Nanobody replacements against an HPt domain-containing protein

Target, an HPt domain-containing protein from Oceanospirillaceae: MIDLDSLNMLKDIMEEEFQPLIELYIRDSDRRFPEMRQALQEGDCESVRMTVHSFKGASSNVCAVELAEQAYSVEKMAIAGDTAHLRGAIDELEQSYLRVRQQLNSLL

Starting nanobody (VHH), numbered sequentially along the chain: QVQLVESGGGLVQAGGSLRLSCAASGFTFGPILMAWYRQAPGKEREWVAAITYLYGLTRYADSVKGRFTISRDNAKNTVYLQMNSLKPEDTAVYYCNVVGLSRNGRLKEYWGQGTQVTVSA

Predicted complex (target, then binder):
Amino acid sequence: MIDLDSLNMLKDIMEEEFQPLIELYIRDSDRRFPEMRQALQEGDCESVRMTVHSFKGASSNVCAVELAEQAYSVEKMAIAGDTAHLRGAIDELEQSYLRVRQQLNSLL
Amino acid sequence: QVQLVESGGGLVQAGGSLRLSCAASGFTFGPILMAWYRQAPGKEREWVAAITYLYGLTRYADSVKGRFTISRDNAKNTVYLQMNSLKPEDTAVYYCNVVGLSRNGRLKEYWGQGTQVTVSA
């Protein structure tokens, strides 16, 4: 979930640029989950790591701290090559992302 | 500890240019929003320009549009302000401002100590 006070502060500072920031974040993030799943299906844990690393950084930049921390846990699994747990972790991360996505859209 | 170090201020004649730099360090998640503010003696601090760390989206105060350009180098966590066509009314202490996440995950503002810009007629 997002800290709404922090997100409203960002919205107030950025004014008309807040909407483009959020739209770009959502566009990129919507693409990252299919990319991670495809990489995992191919056994490519390094591509999973790189993609979730980018998602982690982007999520912190929209004030989604818990989501970024969850993304970091997935990143650590990818570094370790823990393919047995990665599928489920990516699924859980996406569910968390969808809740954040809904919250972000409510502020546009 | 988050630290902000400004540089690049000085004395310049009207019509001249200066480039300010602000190097940021000590962020756990990195910065989110980087900005410049300025304060002339006896006046309130006013916002000048901002840039997002993510995607580099920029915003400018009307008084500086077309003359100032904000940019950043995310690899160095550094924000720049290129100031062209300077006017005496631009004379102020310029402050770097960075918004980022603290160690406990809450949004926090950080301020530099400021750099003096003086524009002579």

All structures and binding outcomes described here were computed predictions, and none was measured.

1. The first round combined L33V in the binder's CDR1 with T52I, Y55L and T58M in CDR2. L33 had packed against target L10, I13 and M14, T52 had rested on M14, and T58 had grazed E17. Y55 had lain against target L21, L24, Y25 and D28, hydrogen bonding to D28 and the L24 backbone. Following these replacements, the complex showed greatly impaired predicted binding, and the starting design remained the baseline. No reliable pose emerged. Leucine cannot make the tyrosine's hydrogen bonds, but the loss could not be assigned to any one replacement.

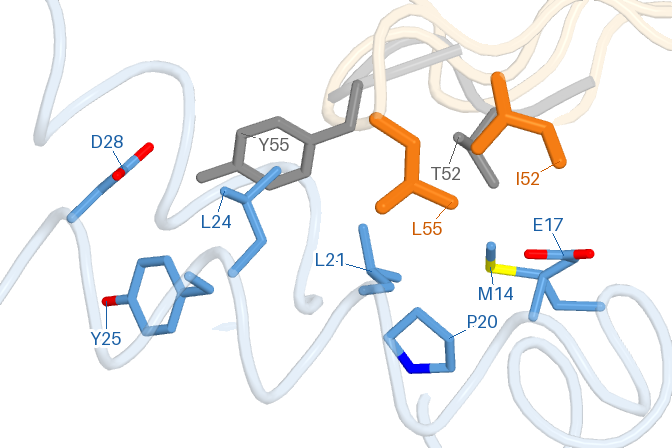
Y55L and T52I near target M14, L21, L24, Y25 and D28, with old side chains in gray, new ones in orange and target residues in blue. Each close-up shows one of several predicted models, with close polar atoms joined by dashes; the discussion ignores those that don't recur across predictions.

2. L33A shortened the CDR1 leucine that packed on target L10, I13 and M14. The predicted binding call was no change, and the baseline stood. A33 only brushed M14. Elsewhere, binder L107 gained a backbone hydrogen bond to target S6 and binder R59 packed against target E16, while binder Y53 lost its packing on target N61. The leucine's bulk appeared dispensable.

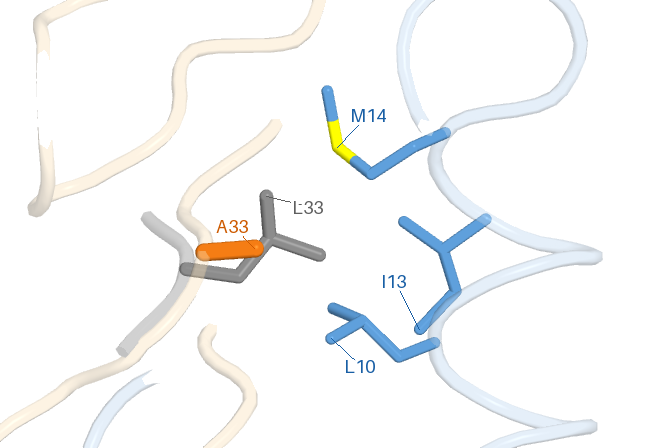
L33A beside target L10, I13 and M14.

3. T58S removed a methyl group from a CDR2 residue that had only skimmed target E17. By the prediction, it probably made no difference to binding, and it was not kept. S58 skimmed E17 in the same way, suggesting that the methyl did little at the interface.

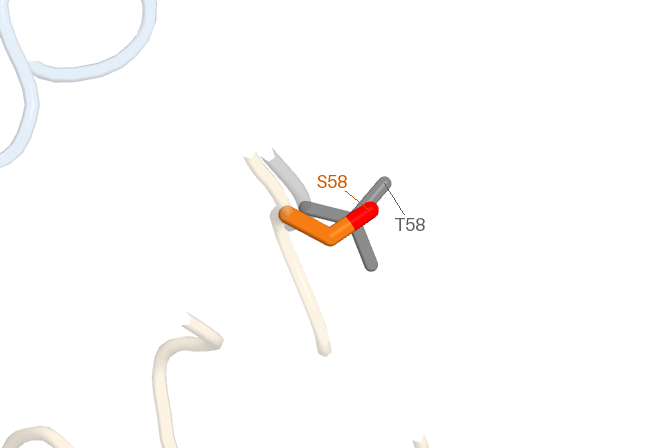
T58S, with no target residue close enough to be drawn.

4. R59K exchanged one positive CDR2 side chain for another. R59 had formed salt bridges with E15 and E16 in a target loop, hydrogen bonded to the I13 backbone and packed on M14, E15 and E17. Following R59K, the complex showed essentially unchanged predicted binding, and arginine stayed. K59 preserved the salt bridges and lay against E16 and E17, although the hydrogen bond went and binder L33 lost its packing on target M14. Positive charge seemed to matter more here than the guanidinium group itself.

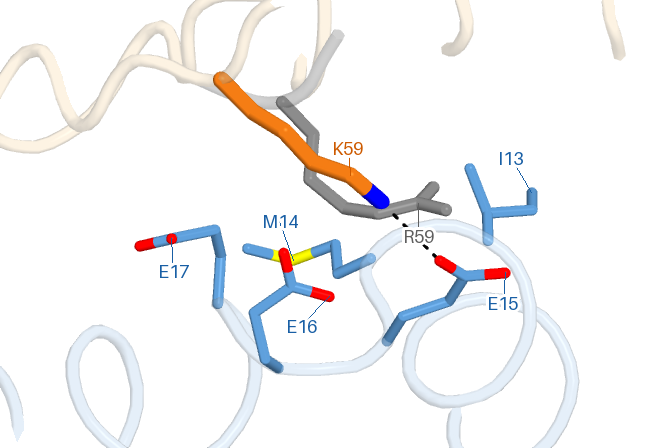
R59K with target I13, M14, E15, E16 and E17.

5. This round joined F29Y in CDR1 with L54Y, Y55F and R59K in CDR2. F29 had touched target S60, and L54 had sat among target L21, A58 and N61. Y55 had packed on the L21 to D28 stretch and hydrogen bonded to L24 and D28, while R59 had paired with E15 and E16. The predicted binding call was a large loss, so none was adopted. Y29 added a hydrogen bond to target E69, and K59 kept the salt bridges. Y54 left L21 and hydrogen bonded to target R32, S54 and N61. F55 still packed but, lacking a hydroxyl, lost its hydrogen bonds. Since R59K had been tolerated alone, suspicion fell on the other replacements, without separating them.

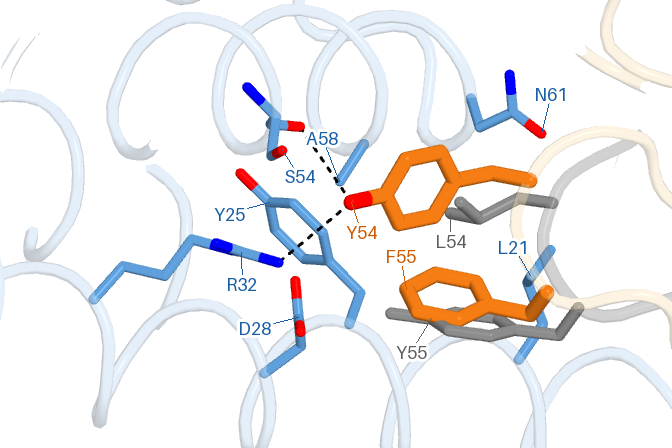
Y55F and L54Y among target L21, Y25, D28, R32, S54, A58 and N61.

6. L33P placed proline at the CDR1 position that had contacted target L10, I13 and M14. It probably impaired binding, according to the prediction, and was dropped. P33 packed only on L10. Alanine had given up more contact without penalty, so the likelier cause was proline's restricted backbone and missing amide hydrogen.

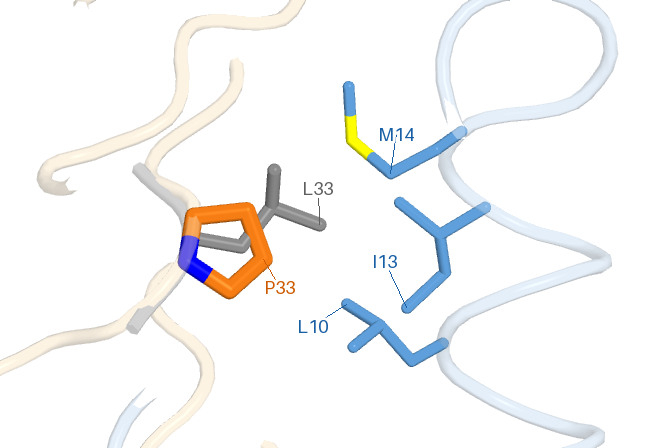
L33P next to target L10, I13 and M14.

7. L101P altered a CDR3 leucine that had rested on target S60 and V65. Following L101P, the modelled complex showed about the same binding, and the baseline was retained. P101 made no lasting contact with the target. The leucine's packing therefore seemed to contribute little, and this part of the loop apparently accommodated proline.

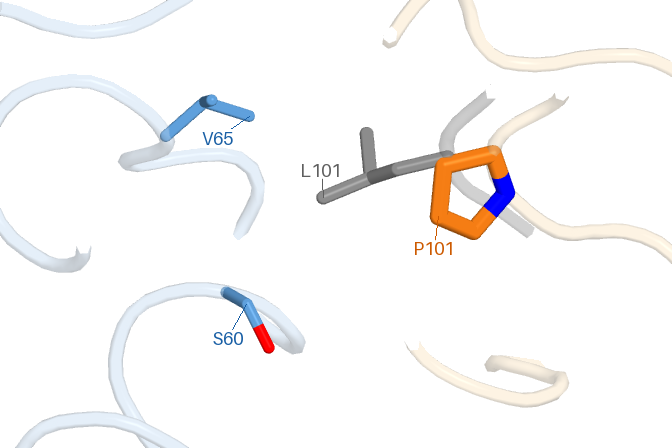
L101P near target S60 and V65.

8. L54I moved the branch point of the CDR2 side chain lodged among target L21, A58 and N61. The computed binding call was a loss, and leucine stayed. I54 packed on target G57 and N61 and made a backbone hydrogen bond to N61, but no longer reached L21 or A58. Binder Y55 also lost its hydrogen bond to the target L24 backbone. With size and hydrophobicity conserved, shape was the likely problem: branching next to the backbone may have shifted this part of the loop.

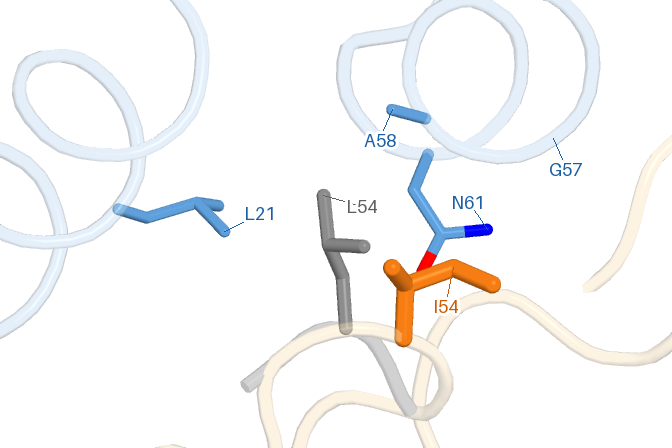
L54I with target L21, G57, A58 and N61.

9. T58A removed both the hydroxyl and the methyl from the CDR2 threonine at the edge of target E17. It probably made no difference to predicted binding and was not carried forward from this round. A58 lightly touched target M14 and E17. Together with the serine result, this suggested that the position needed neither group.

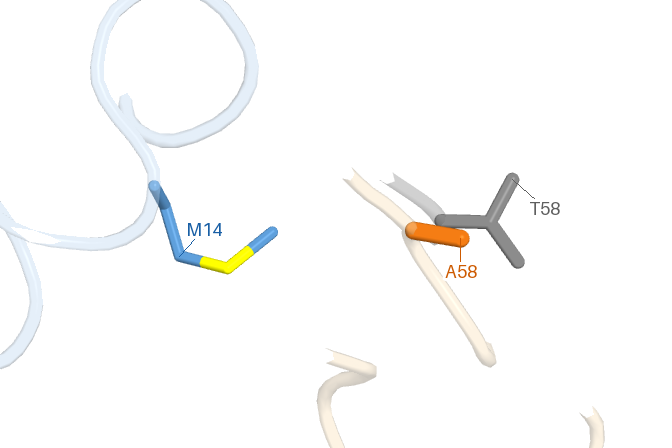
T58A near target M14.

10. Y53S replaced a CDR2 aromatic ring that had packed on target N61 with a small polar side chain. Following Y53S, the complex showed improved predicted binding, and this design became the baseline. S53 hardly touched N61. Binder L107 gained a backbone hydrogen bond to target S6, and binder R59 traded its salt bridge with target E16 for packing. Removing the ring may have let the binder settle better, but similar shifts had accompanied the neutral L33A, so the contacts did not explain the gain.

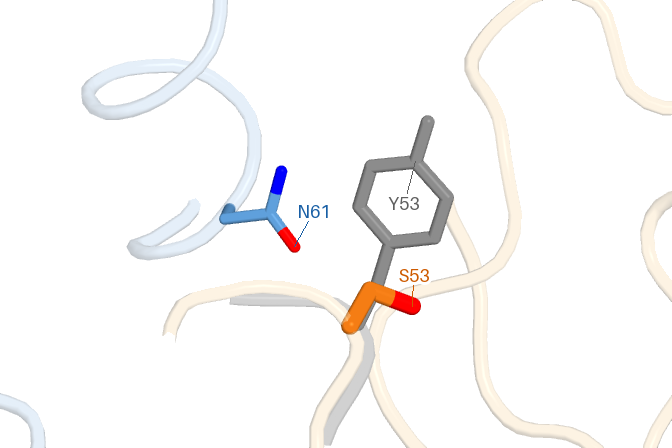
Y53S beside target N61.

11. L54T put a smaller, polar residue in place of the CDR2 leucine that contacted target L21, A58 and N61. The predicted binding call was a large loss, leaving the Y53S baseline in place. T54 packed on target A58 and N61 and hydrogen bonded to N61, yet did not reach L21. Binder Y55 again lost its bond to the target L24 backbone. As with isoleucine, new hydrogen bonding apparently could not make up for leucine's fit against L21, and threonine offered even less nonpolar surface.

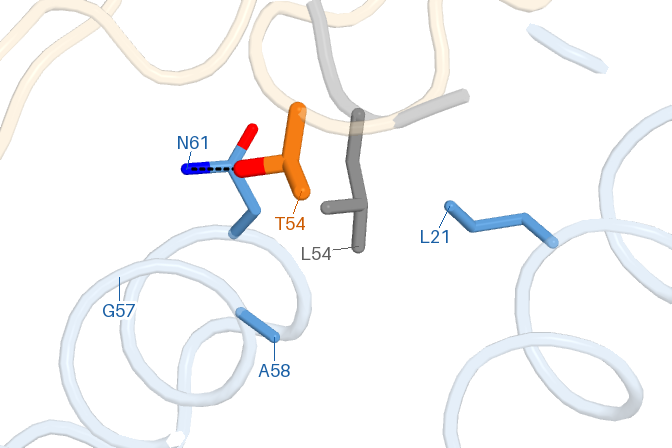
L54T among target L21, G57, A58 and N61.

12. L33R, L54Y, L57F and L107M were made together across the CDRs. L33 had packed on target I13 and M14, L54 on L21, A58 and N61, and L57 on P20 and L21. L107 had covered target S6, M9, L10 and C63, with a backbone hydrogen bond to S6. The combination probably impaired binding severely in the prediction and was discarded. R33 touched only I13, F57 extended to L24, and M107 kept the packing without the hydrogen bond. Y54 again left L21 and bonded to target R32, while binder Y55 lost its bond to L24. This echoed the earlier position 54 variants, although a charge beside the hydrophobic I13 could also have contributed.

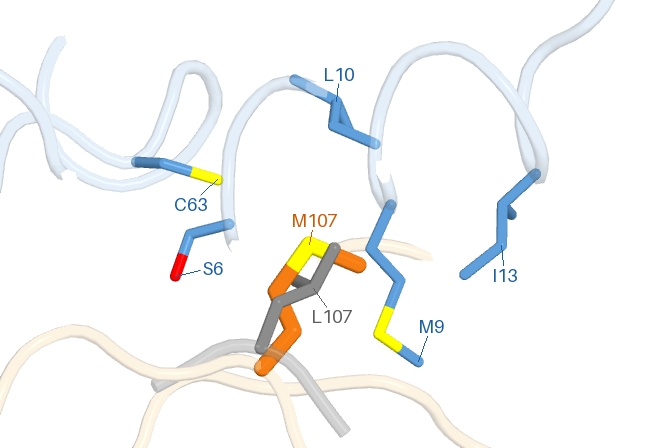
L107M against target S6, M9, L10, I13 and C63.

13. L57R introduced a charge at the CDR2 leucine that lay on target P20 and L21. Following L57R, the complex showed weaker predicted binding, and the baseline held. R57 formed a salt bridge with target E17 and kept L21, but lost P20. Binder R59 regained its salt bridge with target E16, while binder I32 and V99 lost their packing on target L10 and I13, respectively. The added ion pairs, probably exposed to solvent, seemed a poor exchange for hydrophobic contact.

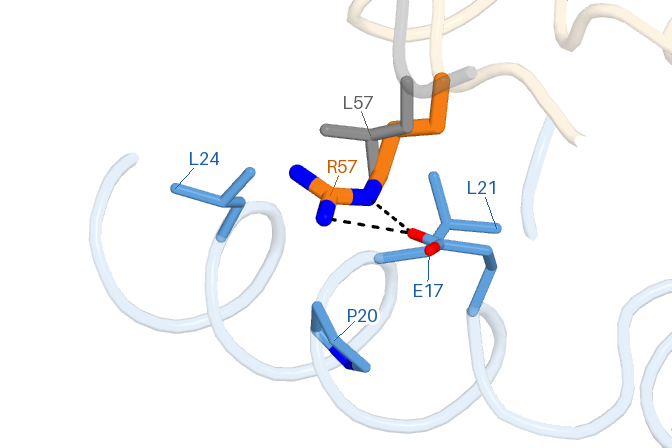
L57R with target E17, P20, L21 and L24.

14. This round combined L33A and T58A with N104S and E109Q in CDR3. L33 had packed on target I13 and M14, T58 had grazed E17, N104 had made no lasting contact, and E109 had brushed M9 and I13. The predicted binding call was a gain, and all four entered the baseline. A33, A58 and Q109 only skimmed target L10, E17 and M9, respectively, and S104 stayed clear. Binder A50 and R59 now packed on target M14, and R59 also hydrogen bonded to its backbone. Less bulk may have allowed a closer approach to M14, and removing a negative charge may have suited this acidic target. No single replacement could be credited, and both alanines had been neutral alone on the starting design.

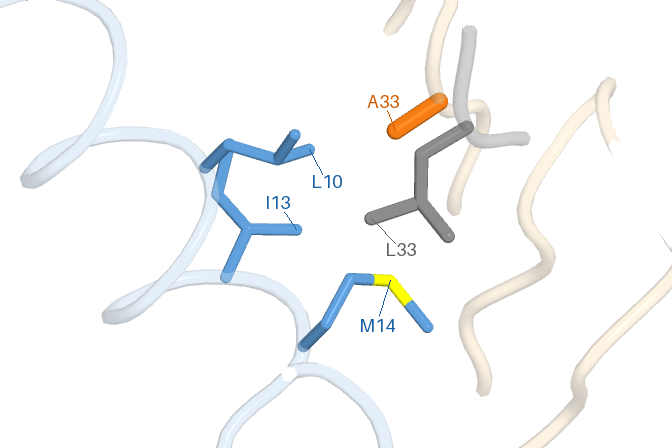
L33A near target L10, I13 and M14.

15. F29Y added a hydroxyl to the CDR1 ring that packed on target S60 and V65. In the prediction it probably made no difference to binding, so phenylalanine stayed. Y29 kept V65 and hydrogen bonded to target E69, but both it and binder L101 lost their packing on S60. The new bond and the lost contact may have roughly cancelled.

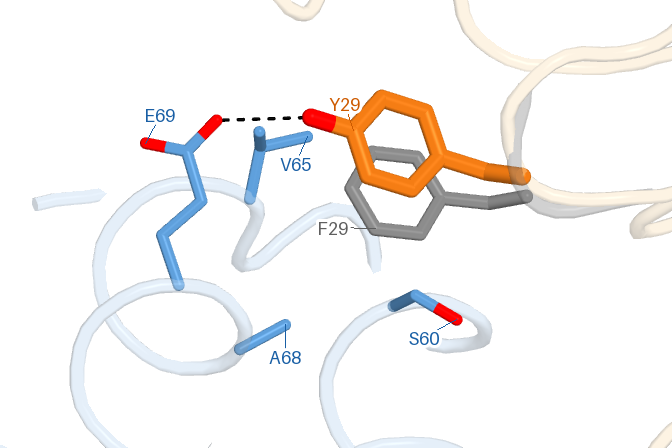
F29Y with target S60, V65, A68 and E69.

16. V99A trimmed a CDR3 valine that had pressed on target I13. Following V99A, the complex showed improved predicted binding, and the replacement joined the baseline. A99 only grazed I13, while binder Q109 now packed against it. The smaller side chain plausibly made room for CDR3 to sit more comfortably on this target helix.

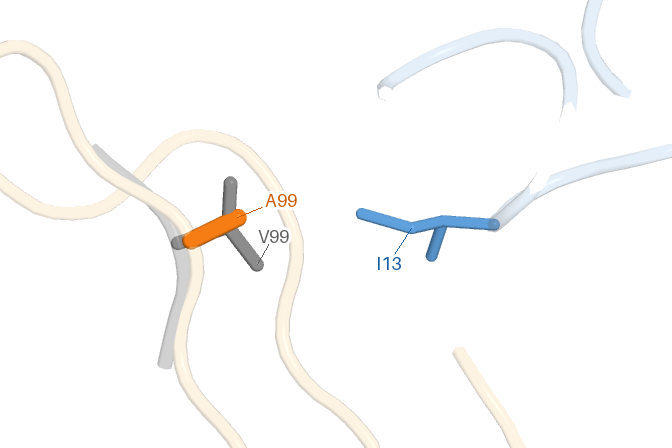
V99A beside target I13.

17. L107M, now alone, changed the CDR3 leucine that covered target S6, M9, L10 and C63 and hydrogen bonded to S6 through its backbone. The computed binding call was no change, and leucine was retained. M107 reproduced all of these contacts, and binder A33 gained packing on target I13. The patch seemed to accept either hydrophobic side chain, making L107M an unlikely cause of the loss in round 12.

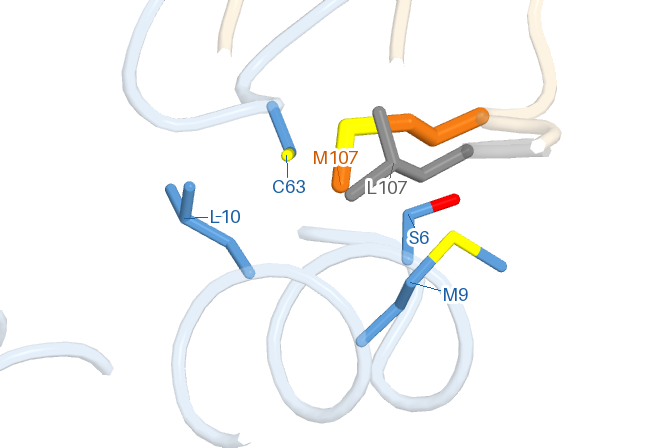
L107M on target S6, M9, L10 and C63.

18. L107P put proline in place of the same leucine, with its backbone bond to target S6 and its packing on S6, M9, L10 and C63. It probably impaired binding, by the prediction, and was not kept. P107 touched target D5, S6 and M9 but lost L10, C63 and the hydrogen bond. Binder I32 and L101 also lost their packing on target L10 and S60, respectively. Proline has no amide hydrogen to donate and less reach than leucine or methionine, and either could explain the result.

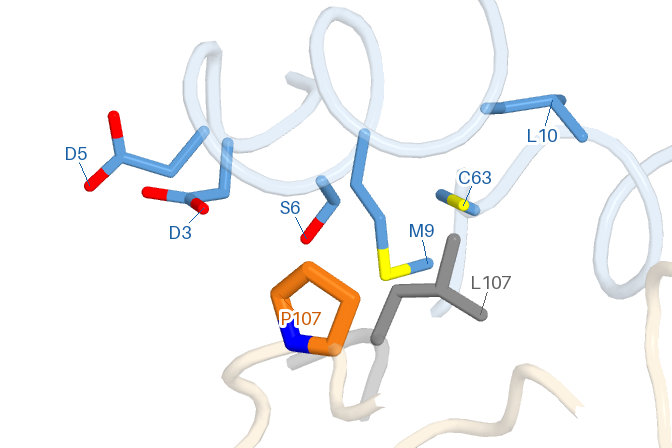
L107P among target D3, D5, S6, M9, L10 and C63.

The best design was the baseline set in round 16, carrying L33A, Y53S, T58A, V99A, N104S and E109Q. Its interface was modelled with confidence, and its predicted binding was far better than that of the starting design.

Final sequence: QVQLVESGGGLVQAGGSLRLSCAASGFTFGPIAMAWYRQAPGKEREWVAAITSLYGLARYADSVKGRFTISRDNAKNTVYLQMNSLKPEDTAVYYCNVAGLSRSGRLKQYWGQGTQVTVSA

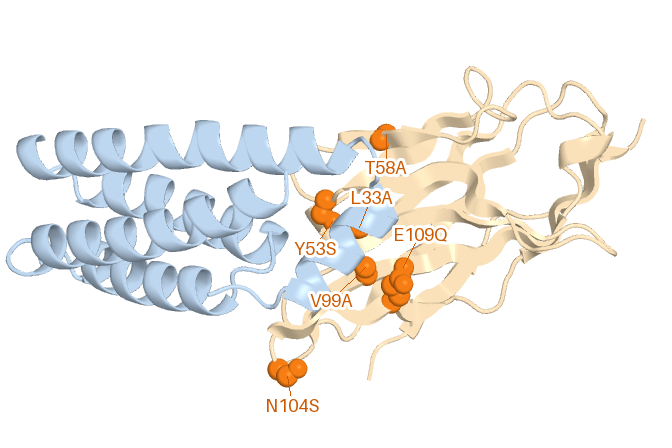
The whole final complex, with the target in pale blue, the binder in pale orange and side chains that differ from the start as orange spheres.

The predictions favored a binder that covered the target's hydrophobic helical surface, with CDR2 carrying much of the interface. Position 54 was the most demanding: leucine fitted among target L21, A58 and N61, and every variant there lost L21 and fared worse. Binder Y55 packed along target L21, L24, Y25 and D28 and hydrogen bonded to L24 and D28, although it was never replaced alone. Position 57 did better with leucine than arginine over target P20 and L21, and position 59 accepted either arginine or lysine beside the acidic E15 and E16.

In CDR3, the predictions favored leucine or methionine at 107, reaching target M9, L10 and C63 with the backbone free to bond to S6. Position 29 accepted either aromatic tried near target V65, and positions 58 and 101 were permissive. Small side chains were preferred at 53 and 99 and tolerated at 33. The changes to avoid were proline at 33 or 107, β-branched residues and probably tyrosine at 54, and giving up hydrophobic fit for extra hydrogen bonds or salt bridges.